Q: The target is a transglycosylase SLT domain-containing protein from an Ignavibacteriota bacterium: MAKHITDSKGMGIADKIFSSMTGENLKKFENDNQSKSIEKSNLFKGNSSSLKSEDIKSPVEKISPSNKSLQRIDKYDHIIKDAAEKYDLDEKLIKSVILTESAGRADAKSKANAKGLMQLMDSTATDMGVKNSWDPKDNIHGGAKYLSKLLNQFDGEVDLALAAYNAGPGNVNKYNGIPPFKETQAYVKRVNNYLNILD

The starting antibody Fv, numbered sequentially along each chain, is: VH: QVQLQQPGAELVRPGASVKLSCKASGYISTDGSVNWFKQRPDQGLEWIGRITIRFPIKHYNQKFKDKAILTVDRSSSTAYMQLSSLTSEDSAVYYCTRTQRDPVDNPLVYYWGQGTSVTVSS VL: DVVMTQTPLSLPVSLGDQASISCRSSQTLDEFFWDNPLHWYLQKPGQSPKLLIYKVSNRASGVPDRFSGSGSGTDFTLKISRVEAEDLGVYFCSQRSEDHRTFGGGTKLEIK

A: All structures and outcomes here are model predictions, and none has been checked by experiment.

Q: The first candidate has heavy V104→P, in CDR-H3. Is that harmful or helpful to the complex?

A: Helpful, by prediction, and it becomes the working design. The valine only grazes target N176, and the proline makes no lasting contact. The antibody resettles, bringing heavy R54 and F55 against target V158. Proline restricts the backbone, so the benefit may come indirectly through loop shape.

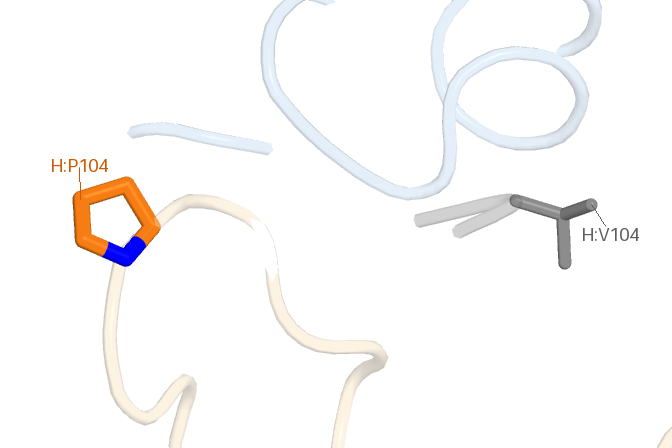
Heavy V104→P, with the old binder overlaid on the new pose, the old side chain gray and the new one orange; target residues, blue in close-ups, are too distant to appear. Dashes in these pictures mark polar contacts in a single prediction; the text goes by what most predictions agree on, which may be fewer bonds.

Q: Is heavy R54→N, in CDR-H2, tolerated without loss of affinity?

A: No, predicted affinity falls sharply. The arginine lies against target V158, forms a salt bridge with D159 and hydrogen-bonds to N192. The variant cannot be placed reliably on the target, plausibly because asparagine has neither the reach nor the charge for those roles.

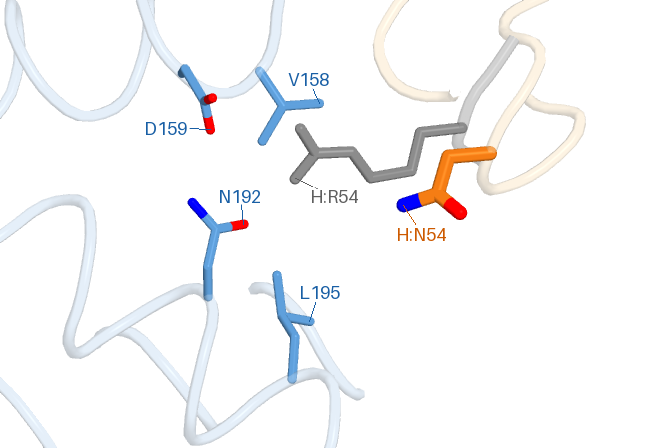
Heavy R54→N, overlaid on the earlier pose, with target V158, D159, N192 and L195.

Q: Is the interaction likely to be reinforced by light R96→F, in CDR-L3?

A: No, it is likely to be badly undermined. The arginine hydrogen-bonds to the backbone of target N152 and Q153 and rests against Q153. A phenyl ring cannot donate such bonds, and it finds no stable partner. As the antibody moves, heavy G32 also loses its backbone bond to target G156.

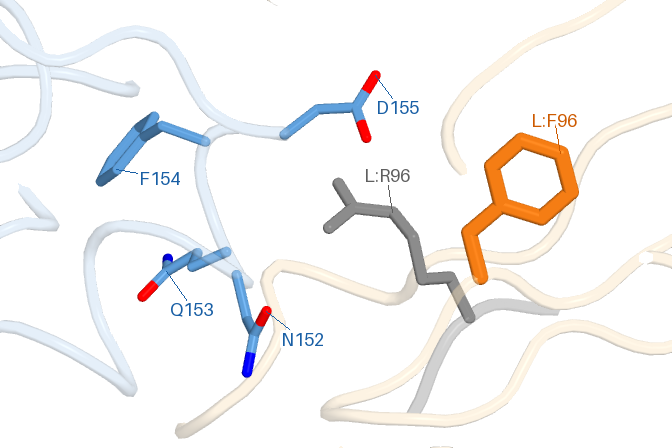
Light R96→F beside target N152, Q153, F154 and D155.

Q: Is the heavy F55→K variant, in CDR-H2, a weaker or stronger partner?

A: Much weaker, the model suggests, with no dependable binding arrangement. The phenylalanine sits against target D90, V158 and L195. Lysine could in principle pair with D90, but the two hydrophobic neighbors probably favor a broad nonpolar ring over a charged tip.

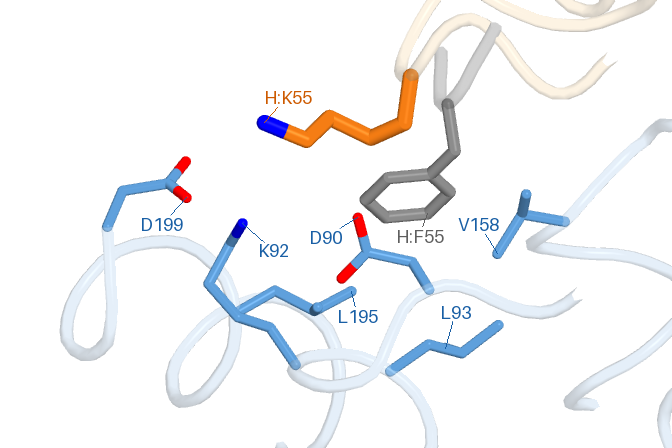
Heavy F55→K, overlaid on the earlier pose, with target D90, K92, L93, V158, L195 and D199.

Q: Predict the direction in which heavy G32→S, in CDR-H1, shifts affinity.

A: Downward; affinity likely drops. The glycine makes a backbone-to-backbone hydrogen bond with target G156, whereas serine only brushes E157. Heavy S33 also loses its bond to target D155. Such a close approach between backbones may leave little room for a side chain.

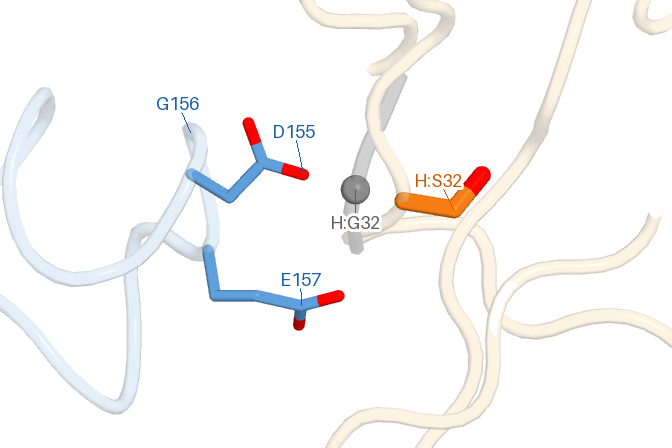
Heavy G32→S beside target D155, G156 and E157.

Q: Is the light R101→L variant, in CDR-L3, predicted to be the better binder?

A: No, predicted worse. The arginine's salt bridge with target D155 goes, and leucine offers no replacement. Light R96 picks up a bridge to D155, but heavy S33 and N35 lose their hydrogen bonds to it. This aspartate appears to prefer positive and polar neighbors.

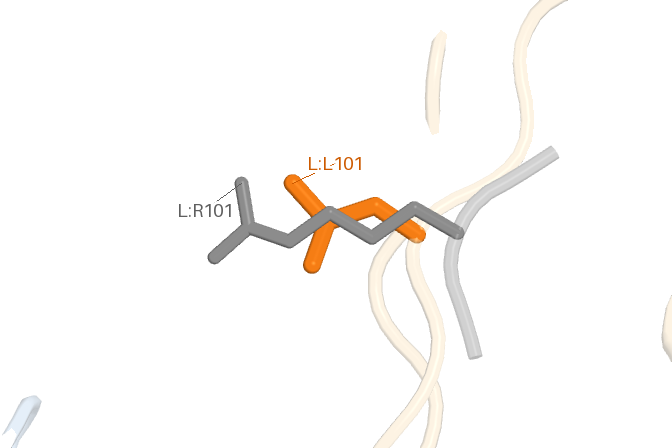
Light R101→L, with the old binder overlaid on the new pose and no target residue near enough to show.

Q: Does light F33→E, in CDR-L1, harm or help the complex?

A: It is predicted to harm it. The phenylalanine nestles against target Y146 and P169, ring-shaped residues that suit a nonpolar partner. Glutamate, which likely prefers water, holds neither. The antibody repositions, and heavy D31 and G32 lose contacts along target G156 to V158.

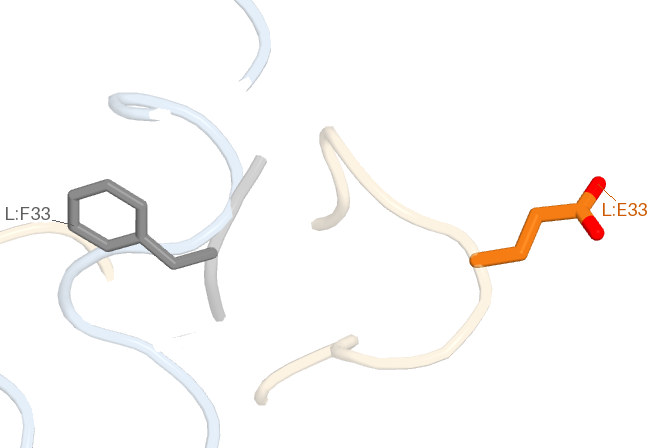
Light F33→E, with the old binder overlaid on the new pose and no target residue within drawing range.

Q: Can the design take heavy D31→R, in CDR-H1, without losing affinity?

A: No, affinity is expected to fall. The aspartate sits near the like charges of target E157 and D159, yet it fits against E157 and V158 and hydrogen-bonds to the backbone of V158 and D159. Arginine gains a salt bridge with D159 but gives up those contacts, and heavy G32 loses its bond to target G156. Close fit seems to outweigh charge matching here.

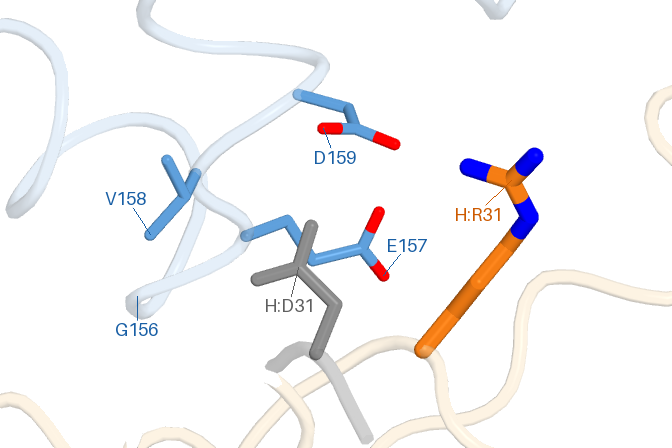
Heavy D31→R beside target G156, E157, V158 and D159.

Q: Are heavy G32→Y, heavy R54→H and light F33→L together likely to reinforce the interaction?

A: No, they likely undermine it severely, and no trustworthy complex emerges. At stake are the glycine's bond to target G156, the arginine's links to V158, D159 and N192, and the phenylalanine's contact with Y146 and P169. Each position has already proved sensitive alone, but the blame here cannot be apportioned.

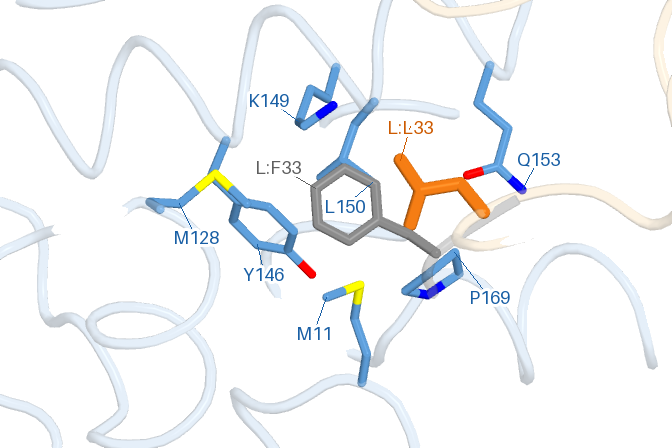
Light F33→L with target M11, M128, Y146, K149, L150, Q153 and P169.

Q: Is a candidate with heavy D31→H, heavy P107→T and light F33→D a weaker or stronger partner?

A: Weaker, according to the prediction. Histidine only skims the target stretch that heavy D31 bonded to. In CDR-H3, threonine drops the proline's faint contact with target N176, and the new light-chain aspartate leaves Y146 and P169. This echoes the earlier results at heavy 31 and light 33, though no single change is isolated.

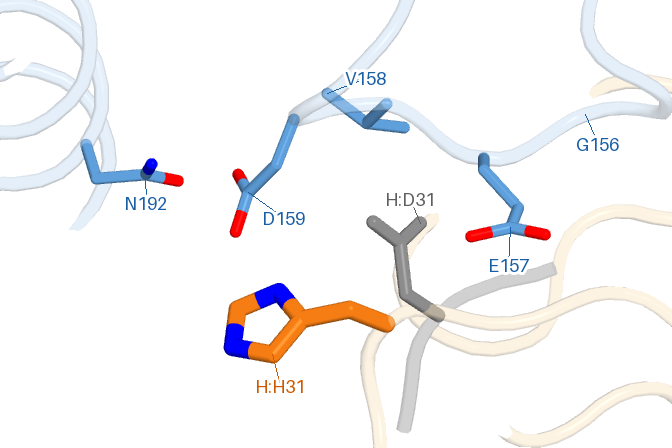
Heavy D31→H beside target G156, E157, V158, D159 and N192.

Q: Which way does heavy R50→N, in CDR-H2, move affinity?

A: Steeply downward in the model, which finds no convincing placement. The arginine hydrogen-bonds to target N152, and asparagine may be too short to do so. That bond alone hardly explains so large a fall; losing positive charge near target D155 might contribute.

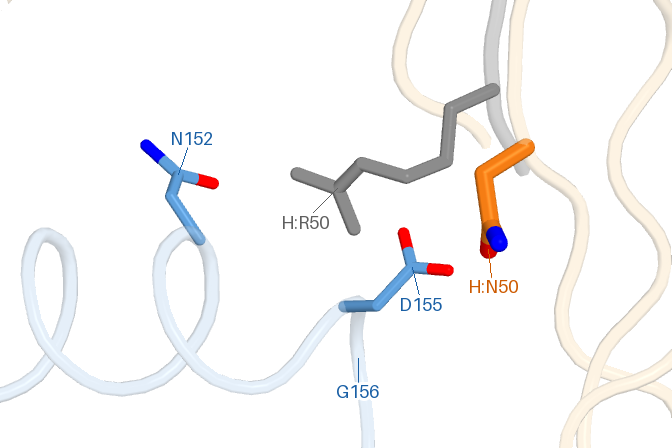
Heavy R50→N, overlaid on the earlier pose, with target N152, D155 and G156.

Q: Is the heavy I57→K variant, also in CDR-H2, predicted to bind better?

A: Yes, predicted better, and it is now the working design. Isoleucine rests against target D88 and L89. Lysine keeps both contacts, presumably through its hydrocarbon stem, and adds a salt bridge with D88. That seems to outweigh the loss of the bridge between light E98 and target K149.

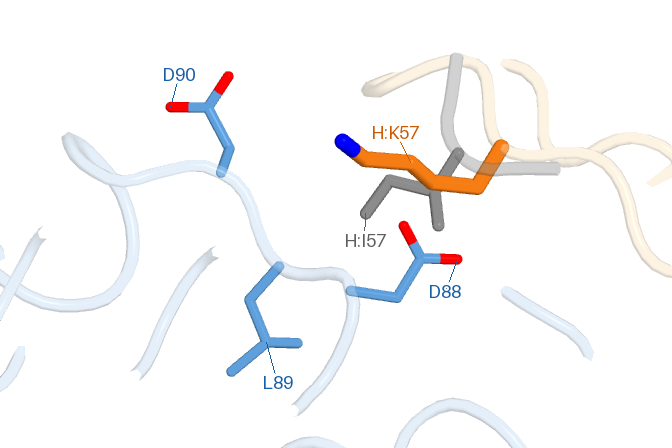
Heavy I57→K beside target D88, L89 and D90.

Q: Is light W34→F, in CDR-L1, harmful or helpful?

A: Neither; it is predicted to be roughly neutral, so the tryptophan stays. Its contact with target P169 disappears with the smaller ring, which suggests that this contact contributes little or that the antibody's repositioning compensates.

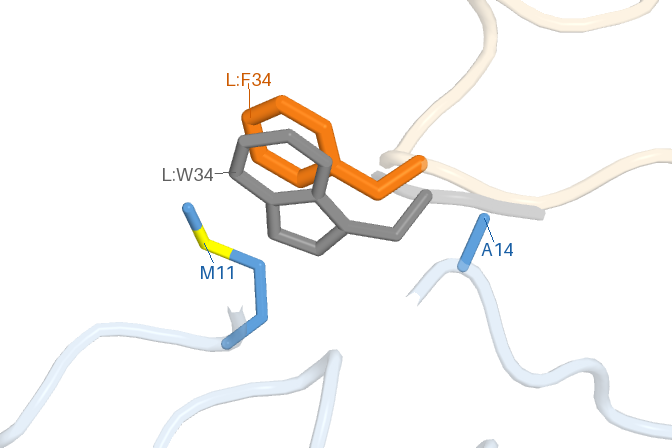
Light W34→F, with the old binder overlaid on the new pose, near target M11 and A14.

Q: Are heavy R54→F, light E31→R and light W34→G tolerated together?

A: No, much of the predicted affinity is lost. Phenylalanine still meets target V158 but cannot reproduce the arginine's bonds to D159 and N192. Glycine gives up the contact with P169, and light 31, in CDR-L1, has no firm partner before or after. Heavy R54 is a plausible source of the loss, given its earlier sensitivity, but the changes are not separated.

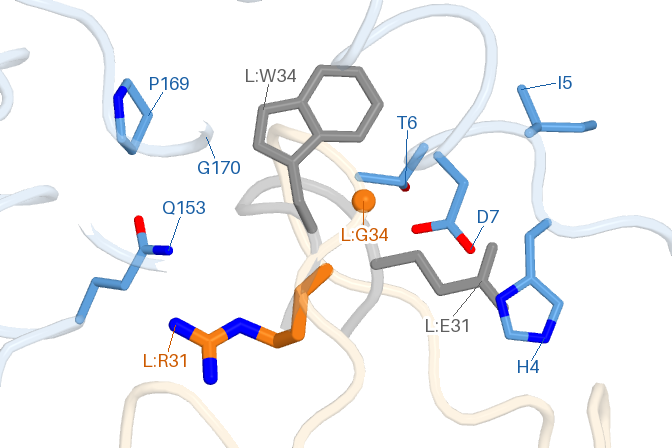
Light W34→G and E31→R with target H4, I5, T6, D7, Q153, P169 and G170.

Q: Is heavy D31→S likely to reinforce the interaction?

A: No, it likely leaves it much as it is, and the aspartate is kept. Serine removes the charge repulsion, stays against target E157 and hydrogen-bonds to the backbone of G156 and V158. Alongside the arginine and histidine variants, this suggests that a small side chain able to bond to the backbone matters more than its charge.

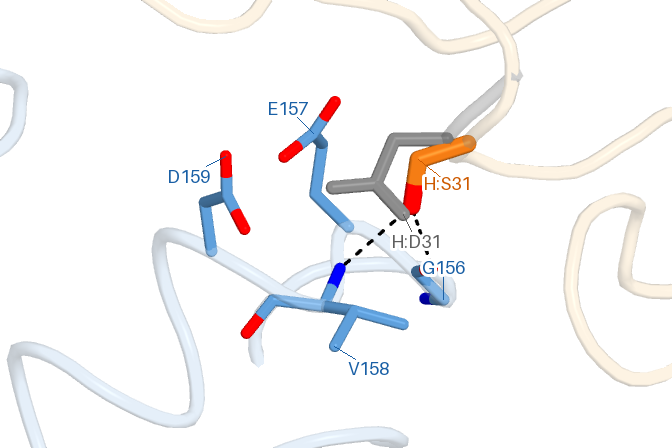
Heavy D31→S beside target G156, E157, V158 and D159.

Q: Do heavy D102→N, P103→A and N106→S, all in CDR-H3, make a weaker or stronger partner?

A: Stronger, by prediction, and all three enter the working design. Positions 102 and 103 have no persistent contact in either form. At 106, asparagine grazes target N176, and serine grazes N176 and G177. The antibody adjusts, and light E98 bridges to target K149 again. Direct contacts do not explain the gain; loop shape or reduced negative charge may matter, but no one change can take the credit.

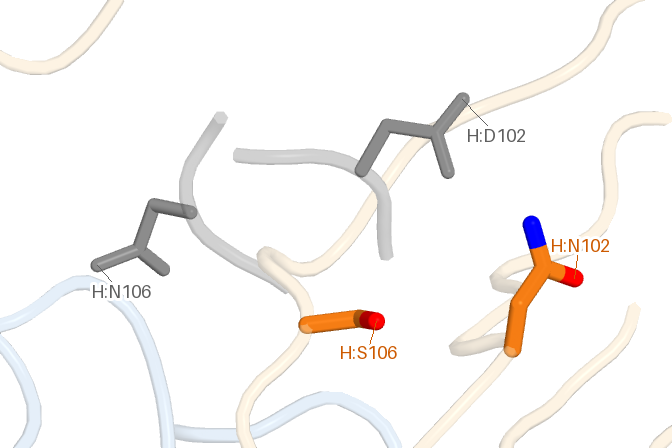
Heavy N106→S and D102→N, with the old binder overlaid on the new pose and no target residue close enough to show.

Q: Which design is best overall?

A: That last candidate, which carries heavy I57→K, D102→N, P103→A, V104→P and N106→S. It is predicted to bind far better than the start, with a confidently modelled interface. Its sequence is: VH: QVQLQQPGAELVRPGASVKLSCKASGYISTDGSVNWFKQRPDQGLEWIGRITIRFPKKHYNQKFKDKAILTVDRSSSTAYMQLSSLTSEDSAVYYCTRTQRNAPDSPLVYYWGQGTSVTVSS VL: DVVMTQTPLSLPVSLGDQASISCRSSQTLDEFFWDNPLHWYLQKPGQSPKLLIYKVSNRASGVPDRFSGSGSGTDFTLKISRVEAEDLGVYFCSQRSEDHRTFGGGTKLEIK

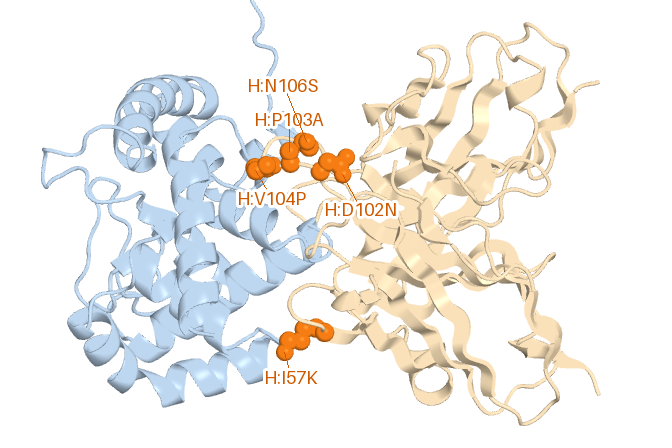
The final complex, with the target pale blue, the binder pale orange and side chains that differ from the start as orange spheres.

Q: What does this target want from a binder?

A: The predictions favor positive and hydrogen-bonding groups around an acidic surface centered on target D155. In the final design, heavy R50 and light R96 and R101 all form salt bridges with it. Heavy R54 pairs with target D159, heavy R101 with E157, and heavy K57 with D88, where a long cationic side chain also keeps contact with L89.

Along target G156 to D159, they favor a close backbone fit, with glycine at heavy 32 and a small hydrogen-bonding residue at heavy 31. Aromatic rings suit the flanks: heavy F55 against target V158 and L195, and light F33 and W34 around Q153, Y146 and P169. CDR-H3 positions with little direct contact leave room for tuning.

The predictions argue against shortening or neutralizing the arginines at heavy 50 and 54 or light 96 and 101, enlarging heavy 31 or 32, and putting charge at heavy 55 or light 33. A new salt bridge is favored where it preserves the existing fit.